Our target is a DUF86 domain-containing protein from Sphingomonadales bacteria.

Here is the target sequence: MTAPETAILQALDSSAATIAVGVQETLDLLGPPPASPAAFDALDRVQRTAATALLKRIEQQQDILARMFRTALIADGVDIAPMTARDIANRMEKLGVIPDAAGWSALVRLRNRLAHEYPLNPHQQHQRLLDAIAAAPLLDAIHSSLADFLRRQALLPVKG

And here is the 87-residue minibinder we start from: GEKVEVILKDEDGKIAKEIILESVSKEELQKNIKKLKDENKKLLQEEVKKSKKLKDKKEKKRAYKTYLSNTKSILKAIFKLMRRLNQ

Structure prediction before any mutation:
């Protein structure tokens, strides 16, 4: 364990906490999910802005957690250079940080859809928003689990 | 087998549903995790339907907050069961 990894993990944890607050604020502004693609199209300006912000914040949170996984393994002395994203997810599952690697892989696929795909129709736009709303509490639970693990490993300070 | 209990509440904070799961084998753990994932999917579907039917803003907001609280409870149980499955 080195001081650089500990400092990086503290910064990433702080960033993840900030993003989580932003996700909650965005969910509050968005309010109840639109019931249909037509209801999605009828969202007002504030709700549309909140929907866009939610998608971006989900993407950011997933990216931060993925980097925290890698940094945690580096701090534990693991050579991550030959490891694929699946290898890292499998290791996090074995450590009990995430409940299963398949669930994490689904979040990665969602993140990639949010970052790279332009939805062509209202159905796709509506479904992406619903997927992001469902992902928000899951990412929060994973962050909490990871932070608890890191505290047990003395890689994050104990909460006062 | 160890029991896991999930209590889902209505908008008034009263018990709307109680899910009690006992798992003594890996097969039962997998079945119970799937049941909880399916229940969580139902919660979102129900919230989307309530958003369509309810007209009062205050009632919509209470239903939404209830959904967010209940999905957190289900996810906590899923995490507990999956950690046990992976031991």
């Amino acid at each position: 364990m080195t001081a650089p990894e500990t400092a990086i993990l503290q910064a990433l944890d702080s960033s993840a906490a900030t993003i989580a607050v932003g996700v909650q604020e965005t969910l509050d502004l968005l309010g109840p999910p639109p019931a249909s693609p037509a209801a999605f199209d009828a969202l007002d300006r504030v709700q549309r802005t909140a929907a866009t912000a939610l998608l971006k914040r989900i993407e950011q949170q997933q990216d931060i957690l993925a980097r925290m996984f890698r940094t945690a393994l580096i701090a534990d002395g693991v050579d991550i250079a030959p490891m694929t994203a699946r290898d890292i997810a499998n290791r996090m599952e074995k450590l009990g940080v995430i409940p299963d690697a398949a669930g994490w892989s689904a979040l990665v696929r969602l993140r990639n859809r949010l970052a790279h795909e332009y939805p062509l129709n209202p159905h796709q736009q509506h479904q992406r928003l619903l997927d992001a709303i469902a992902a928000a509490p899951l990412l929060d639970a994973i962050h909490s689990s990871l932070a608890d693990f890191l505290r047990r490993q003395a890689l994050l300070p104990v909460k006062g | 087998g160890e029991k896991v209990e999930v209590i889902l509440k209505d908008e008034d904070g009263k018990i709307a549903k109680e899910i009690i799961l006992e798992s003594v084998s890996k097969e039962e753990l997998q079945k119970n995790i799937k049941k909880l994932k399916d229940e969580n999917k139902k919660l979102l579907q129900e919230e989307v339907k309530k958003s369509k039917k309810l007209k009062d803003k205050k009632e919509k907001k209470r239903a939404y907050k209830t959904y967010l609280s209940n999905t957190k409870s289900i996810l906590k149980a899923i995490f507990k069961l999956m950690r046990r499955l992976n031991q």

The site is largely nonpolar. At one end, the target's Leu27 leads into a loop bearing Gly31, Pro32, Pro33 and Ala35. A helix crosses the middle, presenting Leu130, Ile133, Ala134, Pro137, Leu138, Ala141, Ile142 and Ser145. At the other end lies a loop from Gly96 to Asp100, with Glu93 and Arg152 nearby. The binder meets this surface with two helices.

All the structures and binding effects we discuss are computed, and none is measured. Each round alters the best design so far, which we call the reference, and is judged against it. The changes are always in the binder.

We begin with Y64V/L75F. Tyr64, on the binder's second helix, lies against the target's Leu27, Gly31, Pro32 and Pro33 and hydrogen-bonds to the Leu27 backbone. Leu75, on the same helix, rests on Pro137 and Leu138. The variant is a far poorer predicted binder, with no trustworthy placement on the target. Valine may cover too little of the loop, or phenylalanine may crowd the target's helix.

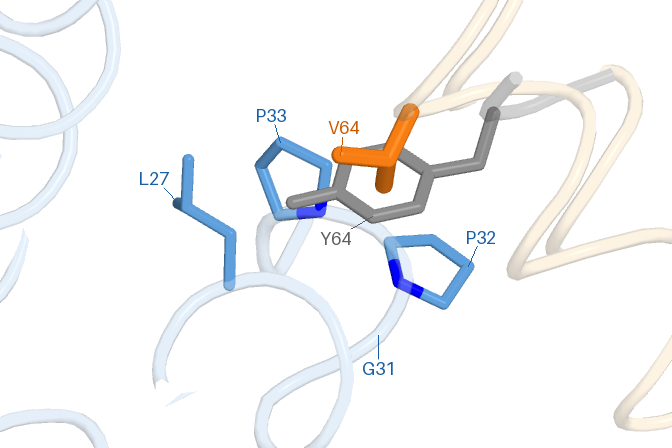
Y64V beside Leu27, Gly31, Pro32 and Pro33, with the old side chain gray, the new one orange and target residues blue. The close-ups each come from a single predicted structure, whose polar contacts are dashed; some don't hold up in repeat predictions, and the text doesn't count them.

Round two, Y64I/L75A, replaces the same tyrosine at the proline loop and the same leucine over Pro137 and Leu138. Predicted affinity decreases, and the pose is again uncertain. Isoleucine lacks the flat face that an aromatic ring offers to prolines, and alanine has little reach, so either could be responsible.

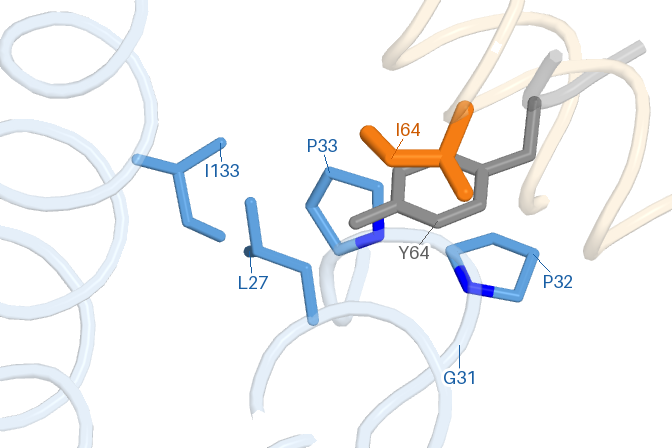
Y64I with the target's Leu27, Gly31, Pro32, Pro33 and Ile133.

Further along the second helix comes R83I/N86Y. Arg83 sits near the target's Arg152, a like charge, and Asn86 just grazes Glu93. By the model, this design is much less likely to bind. We have no reliable complex to explain why, but removing an apparent repulsion is not enough in this pairing.

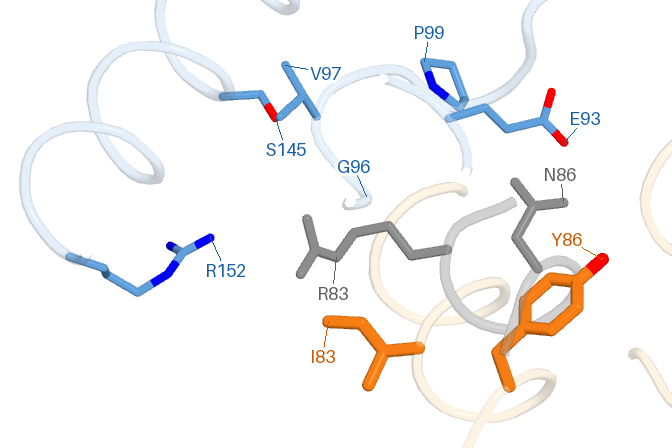
R83I/N86Y laid onto the earlier pose, near the target's Glu93, Gly96, Pro99 and Arg152.

K52I/R83K changes Lys52, which touches the target's Ala35 from the first helix, along with the arginine facing Arg152. The pair is predicted to bind more weakly, and its position on the target is unclear. Lysine preserves the like charge at 83, while isoleucine may be a less comfortable helix residue at 52.

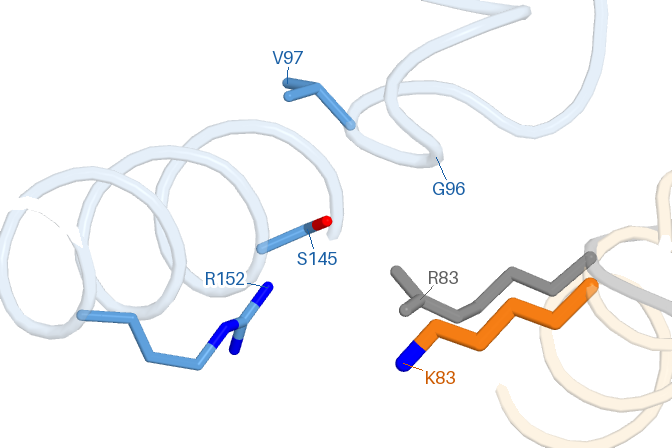
R83K laid onto the earlier pose, with the target's Gly96, Val97, Ser145 and Arg152.

Now consider S51T/L68I. Ser51, on the first helix, hydrogen-bonds to the backbone of the target's Pro33, and Leu68, on the second, brushes Gln24. The result is a poorer predicted binder without a dependable pose. Both new side chains branch close to the backbone, which may fit awkwardly in these helices.

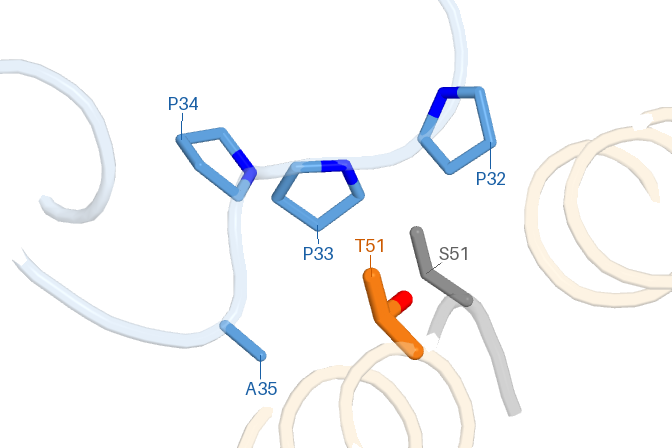
S51T next to the target's Pro32, Pro33, Pro34 and Ala35.

Round six is S51R/F79I. It replaces that hydrogen-bonding serine and Phe79, which lies among the target's Pro99, Ala141, Ile142 and Ser145. Predicted affinity is essentially unchanged, so the reference stays. Arg51 lies along Pro32 and Pro33, and Ile79 keeps the phenylalanine's partners except Ile142. The binder's Tyr64 and Leu68 gain Ile133 and Pro137, respectively, while its Lys37 loses a salt bridge to Asp100. Gains and losses plausibly cancel.

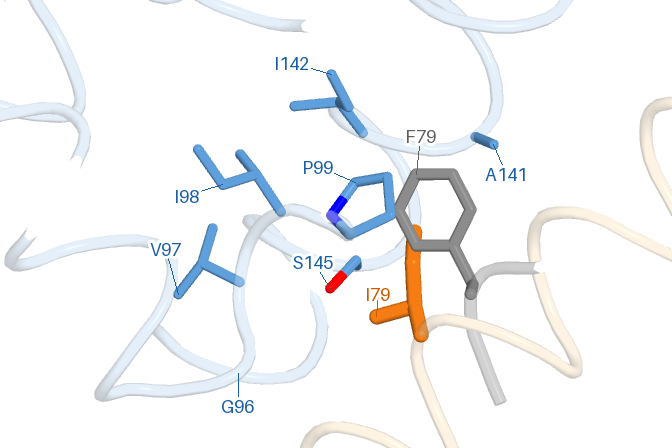
F79I among the target's Pro99, Ala141, Ile142 and Ser145.

With S51P/F79P, proline replaces both the serine bonded to Pro33 and the phenylalanine beside Pro99. This variant is predicted to bind far more weakly, and no convincing complex emerges. Proline cannot donate a backbone hydrogen bond, so it probably distorts the binder's helices.

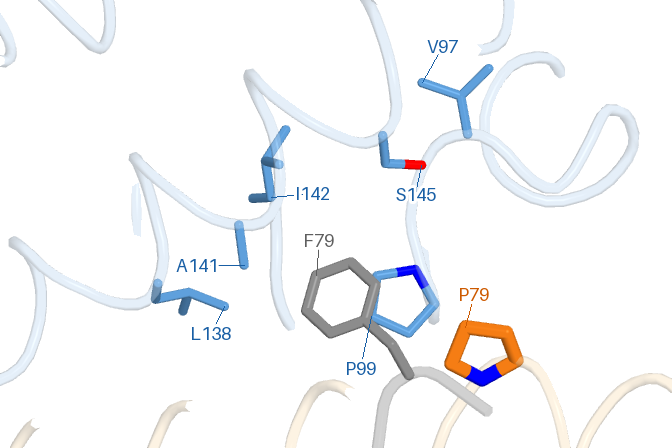
F79P laid onto the earlier pose, near the target's Pro99, Leu138, Ala141 and Ile142.

Next is L44F/N86Y, at two lightly engaged positions. Leu44, on the first helix, only skims the target's Leu130 and Ala134, as Asn86 does Glu93. Predicted affinity decreases sharply, and the placement is unreliable. N86Y has now appeared in both this round and round three, which makes it suspect, although we never see it alone.

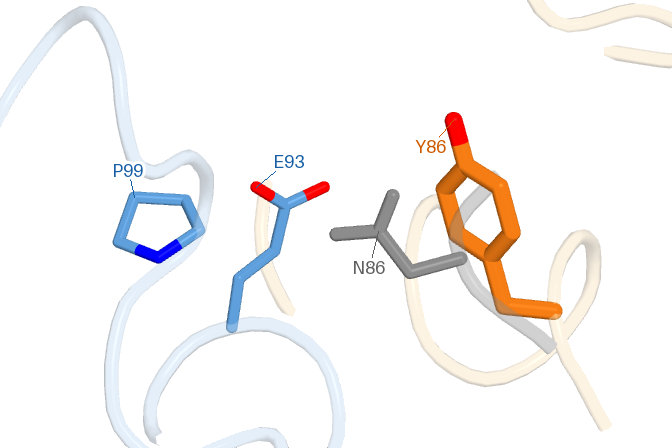
N86Y laid onto the earlier pose, with the target's Glu93 and Pro99.

K37D/E47N acts on the first helix, where Lys37 forms the salt bridge with the target's Asp100 and Glu47 leans on Pro33. The model makes this design much less likely to bind and cannot place it with confidence. Aspartate at 37 would turn an attraction into a repulsion, and the shorter asparagine may fall short of Pro33.

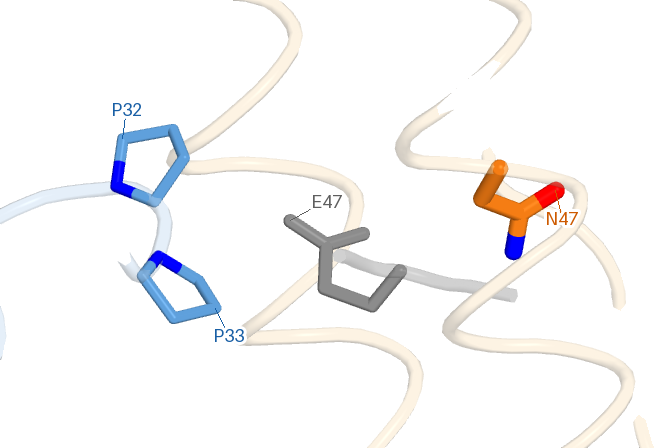
E47N laid onto the earlier pose, beside the target's Pro32 and Pro33.

Round ten is K60A/Y64F. Lys60, on the second helix, has only a glancing contact with Pro32, while Tyr64 covers the loop and bonds to the Leu27 backbone. This is a far better predicted binder, and it becomes the reference. Ala60 settles against Pro32, and Phe64 gives up the hydrogen bond but keeps the packing and adds Ile133. The binder's Leu68 reaches Leu27 and its Lys61 bonds to the Leu29 backbone, though the Asp100 salt bridge disappears. Shedding a hydroxyl and a long charged chain may let the helix seat more snugly, but we cannot divide the credit.

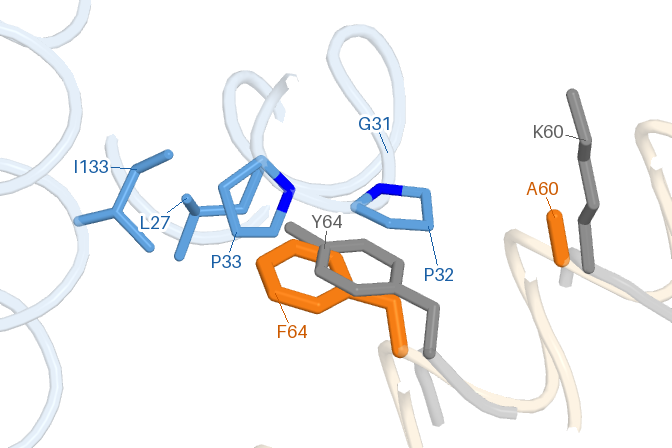
K60A/Y64F with the target's Leu27, Gly31, Pro32, Pro33 and Ile133.

On that background we try K52E/L75H. Lys52 now has no lasting contact with the target, and Leu75 touches Pro137, Leu138 and Ala141. Predicted affinity increases, so both changes carry forward. The binder shifts: Glu52 meets Ala35, His75 lies on Pro137 and Leu138, and Lys37 regains its salt bridge to Asp100. The benefit may come from this overall repositioning as much as from either side chain.

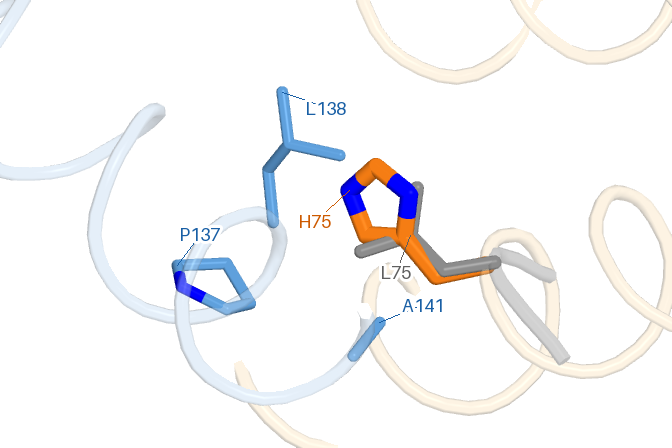
L75H against the target's Pro137, Leu138 and Ala141.

S51N/N86A replaces the serine bonded to the Pro33 backbone and the asparagine that lightly touches Glu93, Lys94 and Gly96. The design is predicted to bind much more weakly. Neither new residue keeps a stable contact, the pose moves, and the Asp100 salt bridge breaks. These small polar residues may help hold the binder in register, although round six shows that the serine can be replaced in some settings.

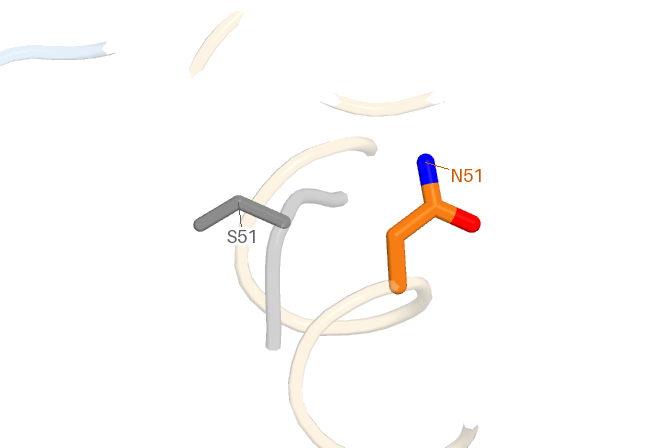
S51N, with the old binder laid onto the new pose and no target residue close enough to draw.

Round thirteen, S51M/H75L, exchanges the same serine and returns the histidine over Pro137 and Leu138 to leucine. We get a much poorer predicted binder. Yet Met51 touches Pro32 and Pro33, and Leu75 recovers Ala141, so the packing does not explain the drop. Losing the serine's hydrogen bond or the histidine's ring may outweigh the added nonpolar contact.

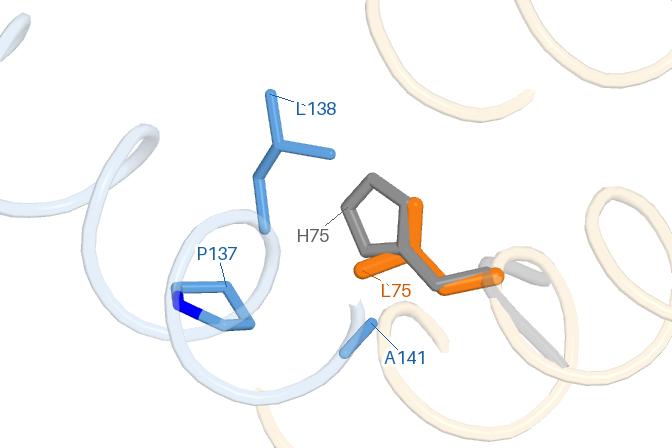
H75L with the target's Pro137, Leu138 and Ala141.

F64V/L68F moves an aromatic ring one turn along the second helix. Phe64 spans Leu27, the proline loop and Ile133, while Leu68 touches Leu27. By the model, the variant is less likely to bind. Phe68 spreads across Gln24, Leu27, Ala136, Pro137 and Asp140, but Val64 loses Pro33 and Ile133, and the Asp100 salt bridge goes too. A ring at 68 apparently does not make up for one at 64.

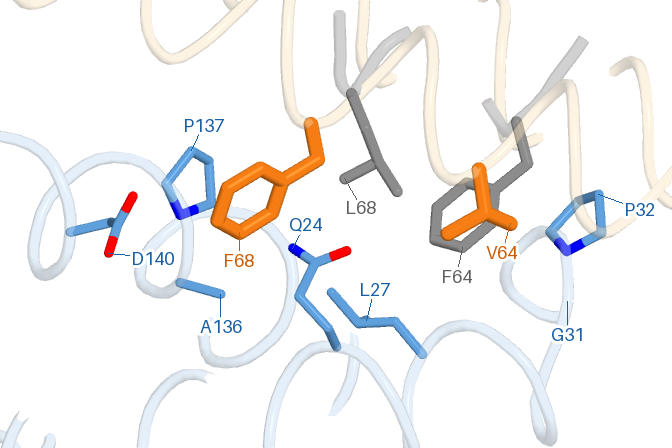
F64V/L68F with the target's Gln24, Leu27, Gly31, Pro32, Ala136, Pro137 and Asp140.

Then comes L44Y/M82A. Leu44 is still only just in reach of Leu130 and Ala134, whereas Met82, on the second helix, lies along Gly96, Val97, Ile98 and Pro99. The pair is predicted to bind more tightly, and it is our new reference. Tyr44 packs against Pro33, Ile133 and Ala134 and hydrogen-bonds to the Leu130 backbone, while Ala82 retains only Pro99. The tyrosine plausibly fills an underused space between the target's loop and helix, though the smaller residue at 82 may also ease the fit.

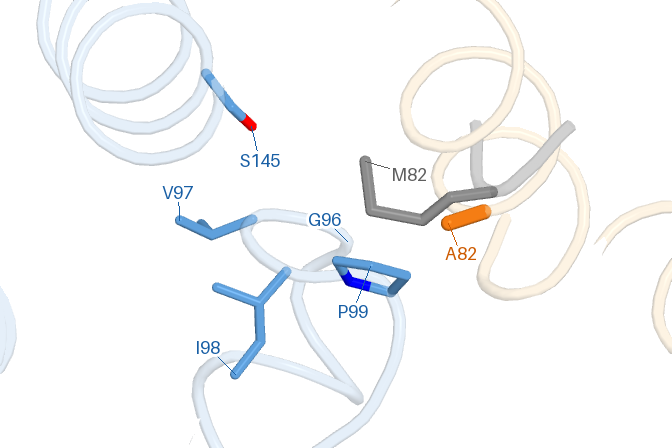
M82A beside the target's Gly96, Val97, Ile98, Pro99 and Ser145.

Y44F/E47F removes the hydroxyl from the tyrosine bonded to Leu130 and replaces the glutamate resting on Pro33. Predicted affinity decreases. Phe44 touches Leu130 and Ala134 but loses the hydrogen bond, Pro33 and Ile133. Phe47 still meets Pro33, while the binder's Ser51 loses its bond there. The hydroxyl may anchor the ring at 44, or the bulk at 47 may disturb its neighbors.

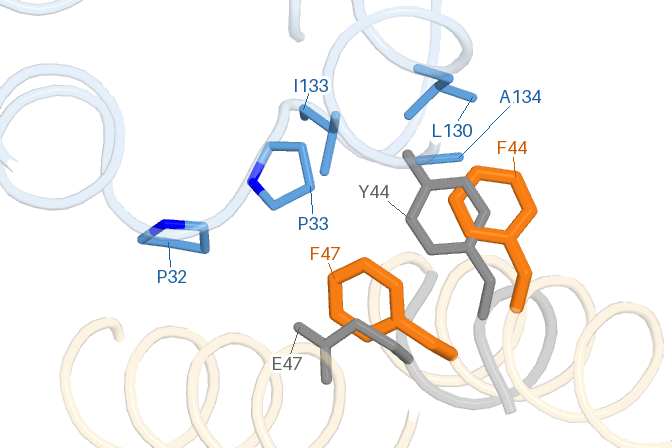
Y44F/E47F with the target's Pro32, Pro33, Leu130, Ile133 and Ala134.

Round seventeen, Y44N/F64I, replaces Tyr44 and Phe64, the rings that both contact the target's Pro33 and Ile133. This design is far less likely to bind, by the model, and has no credible pose. The smaller side chains probably leave that shared nonpolar patch poorly covered.

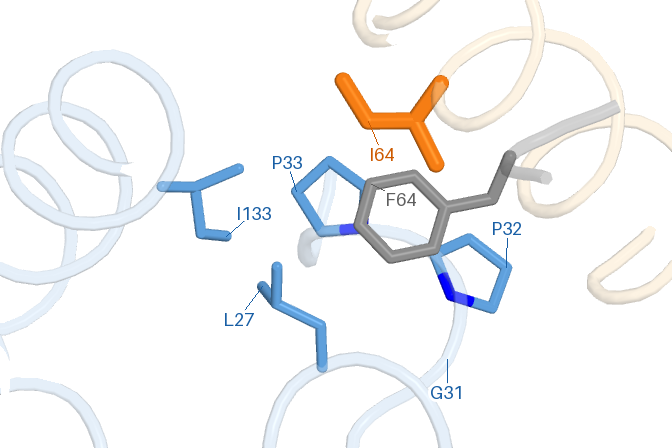
F64I near the target's Leu27, Gly31, Pro32, Pro33 and Ile133.

The best design overall is therefore the one from round fifteen, carrying L44Y/K52E/K60A/Y64F/L75H/M82A. It is a far better predicted binder than the starting design, and its interface is modelled with confidence.

Its sequence is: GEKVEVILKDEDGKIAKEIILESVSKEELQKNIKKLKDENKKLYQEEVKKSEKLKDKKEAKRAFKTYLSNTKSIHKAIFKLARRLNQ

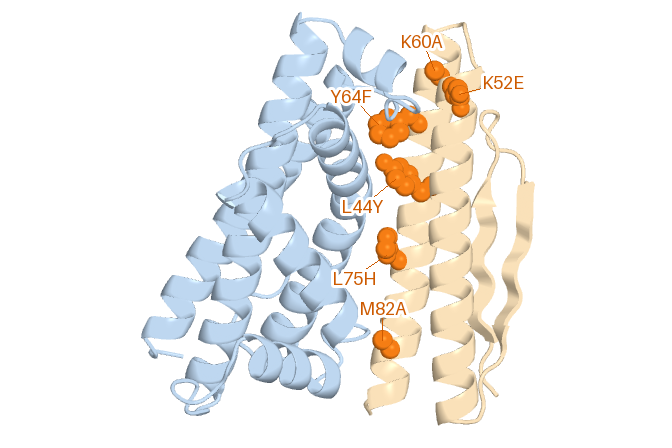
The final complex, with the target pale blue, the binder pale orange and the side chains that differ from the start as orange spheres.

So what does this target want? The predictions favor aromatic rings around its Pro33 and Ile133: phenylalanine at binder position 64, reaching across to Leu27, and tyrosine at 44, bonding to the Leu130 backbone. Nearby, they favor serine at 51 for its bond to the Pro33 backbone, with Val48 and Glu52 on Ala35 and Leu68 on Leu27.

Along the target's helix, the favored design puts Thr71 and His75 on Pro137, and a hydrophobic side chain at 79 between Pro99 and Ala141, where isoleucine is tolerated in one pairing. Alanine suffices at 60 and 82. At the rim, Lys37 pairs with the target's Asp100, and Asn86 bonds to the Glu93 backbone.

The predictions disfavor valine or isoleucine at 64, prolines in the binding helices, an acid facing Asp100 and tyrosine at 86. Since every change comes with a partner, these preferences remain inferences, and added contact alone does not promise tighter predicted binding.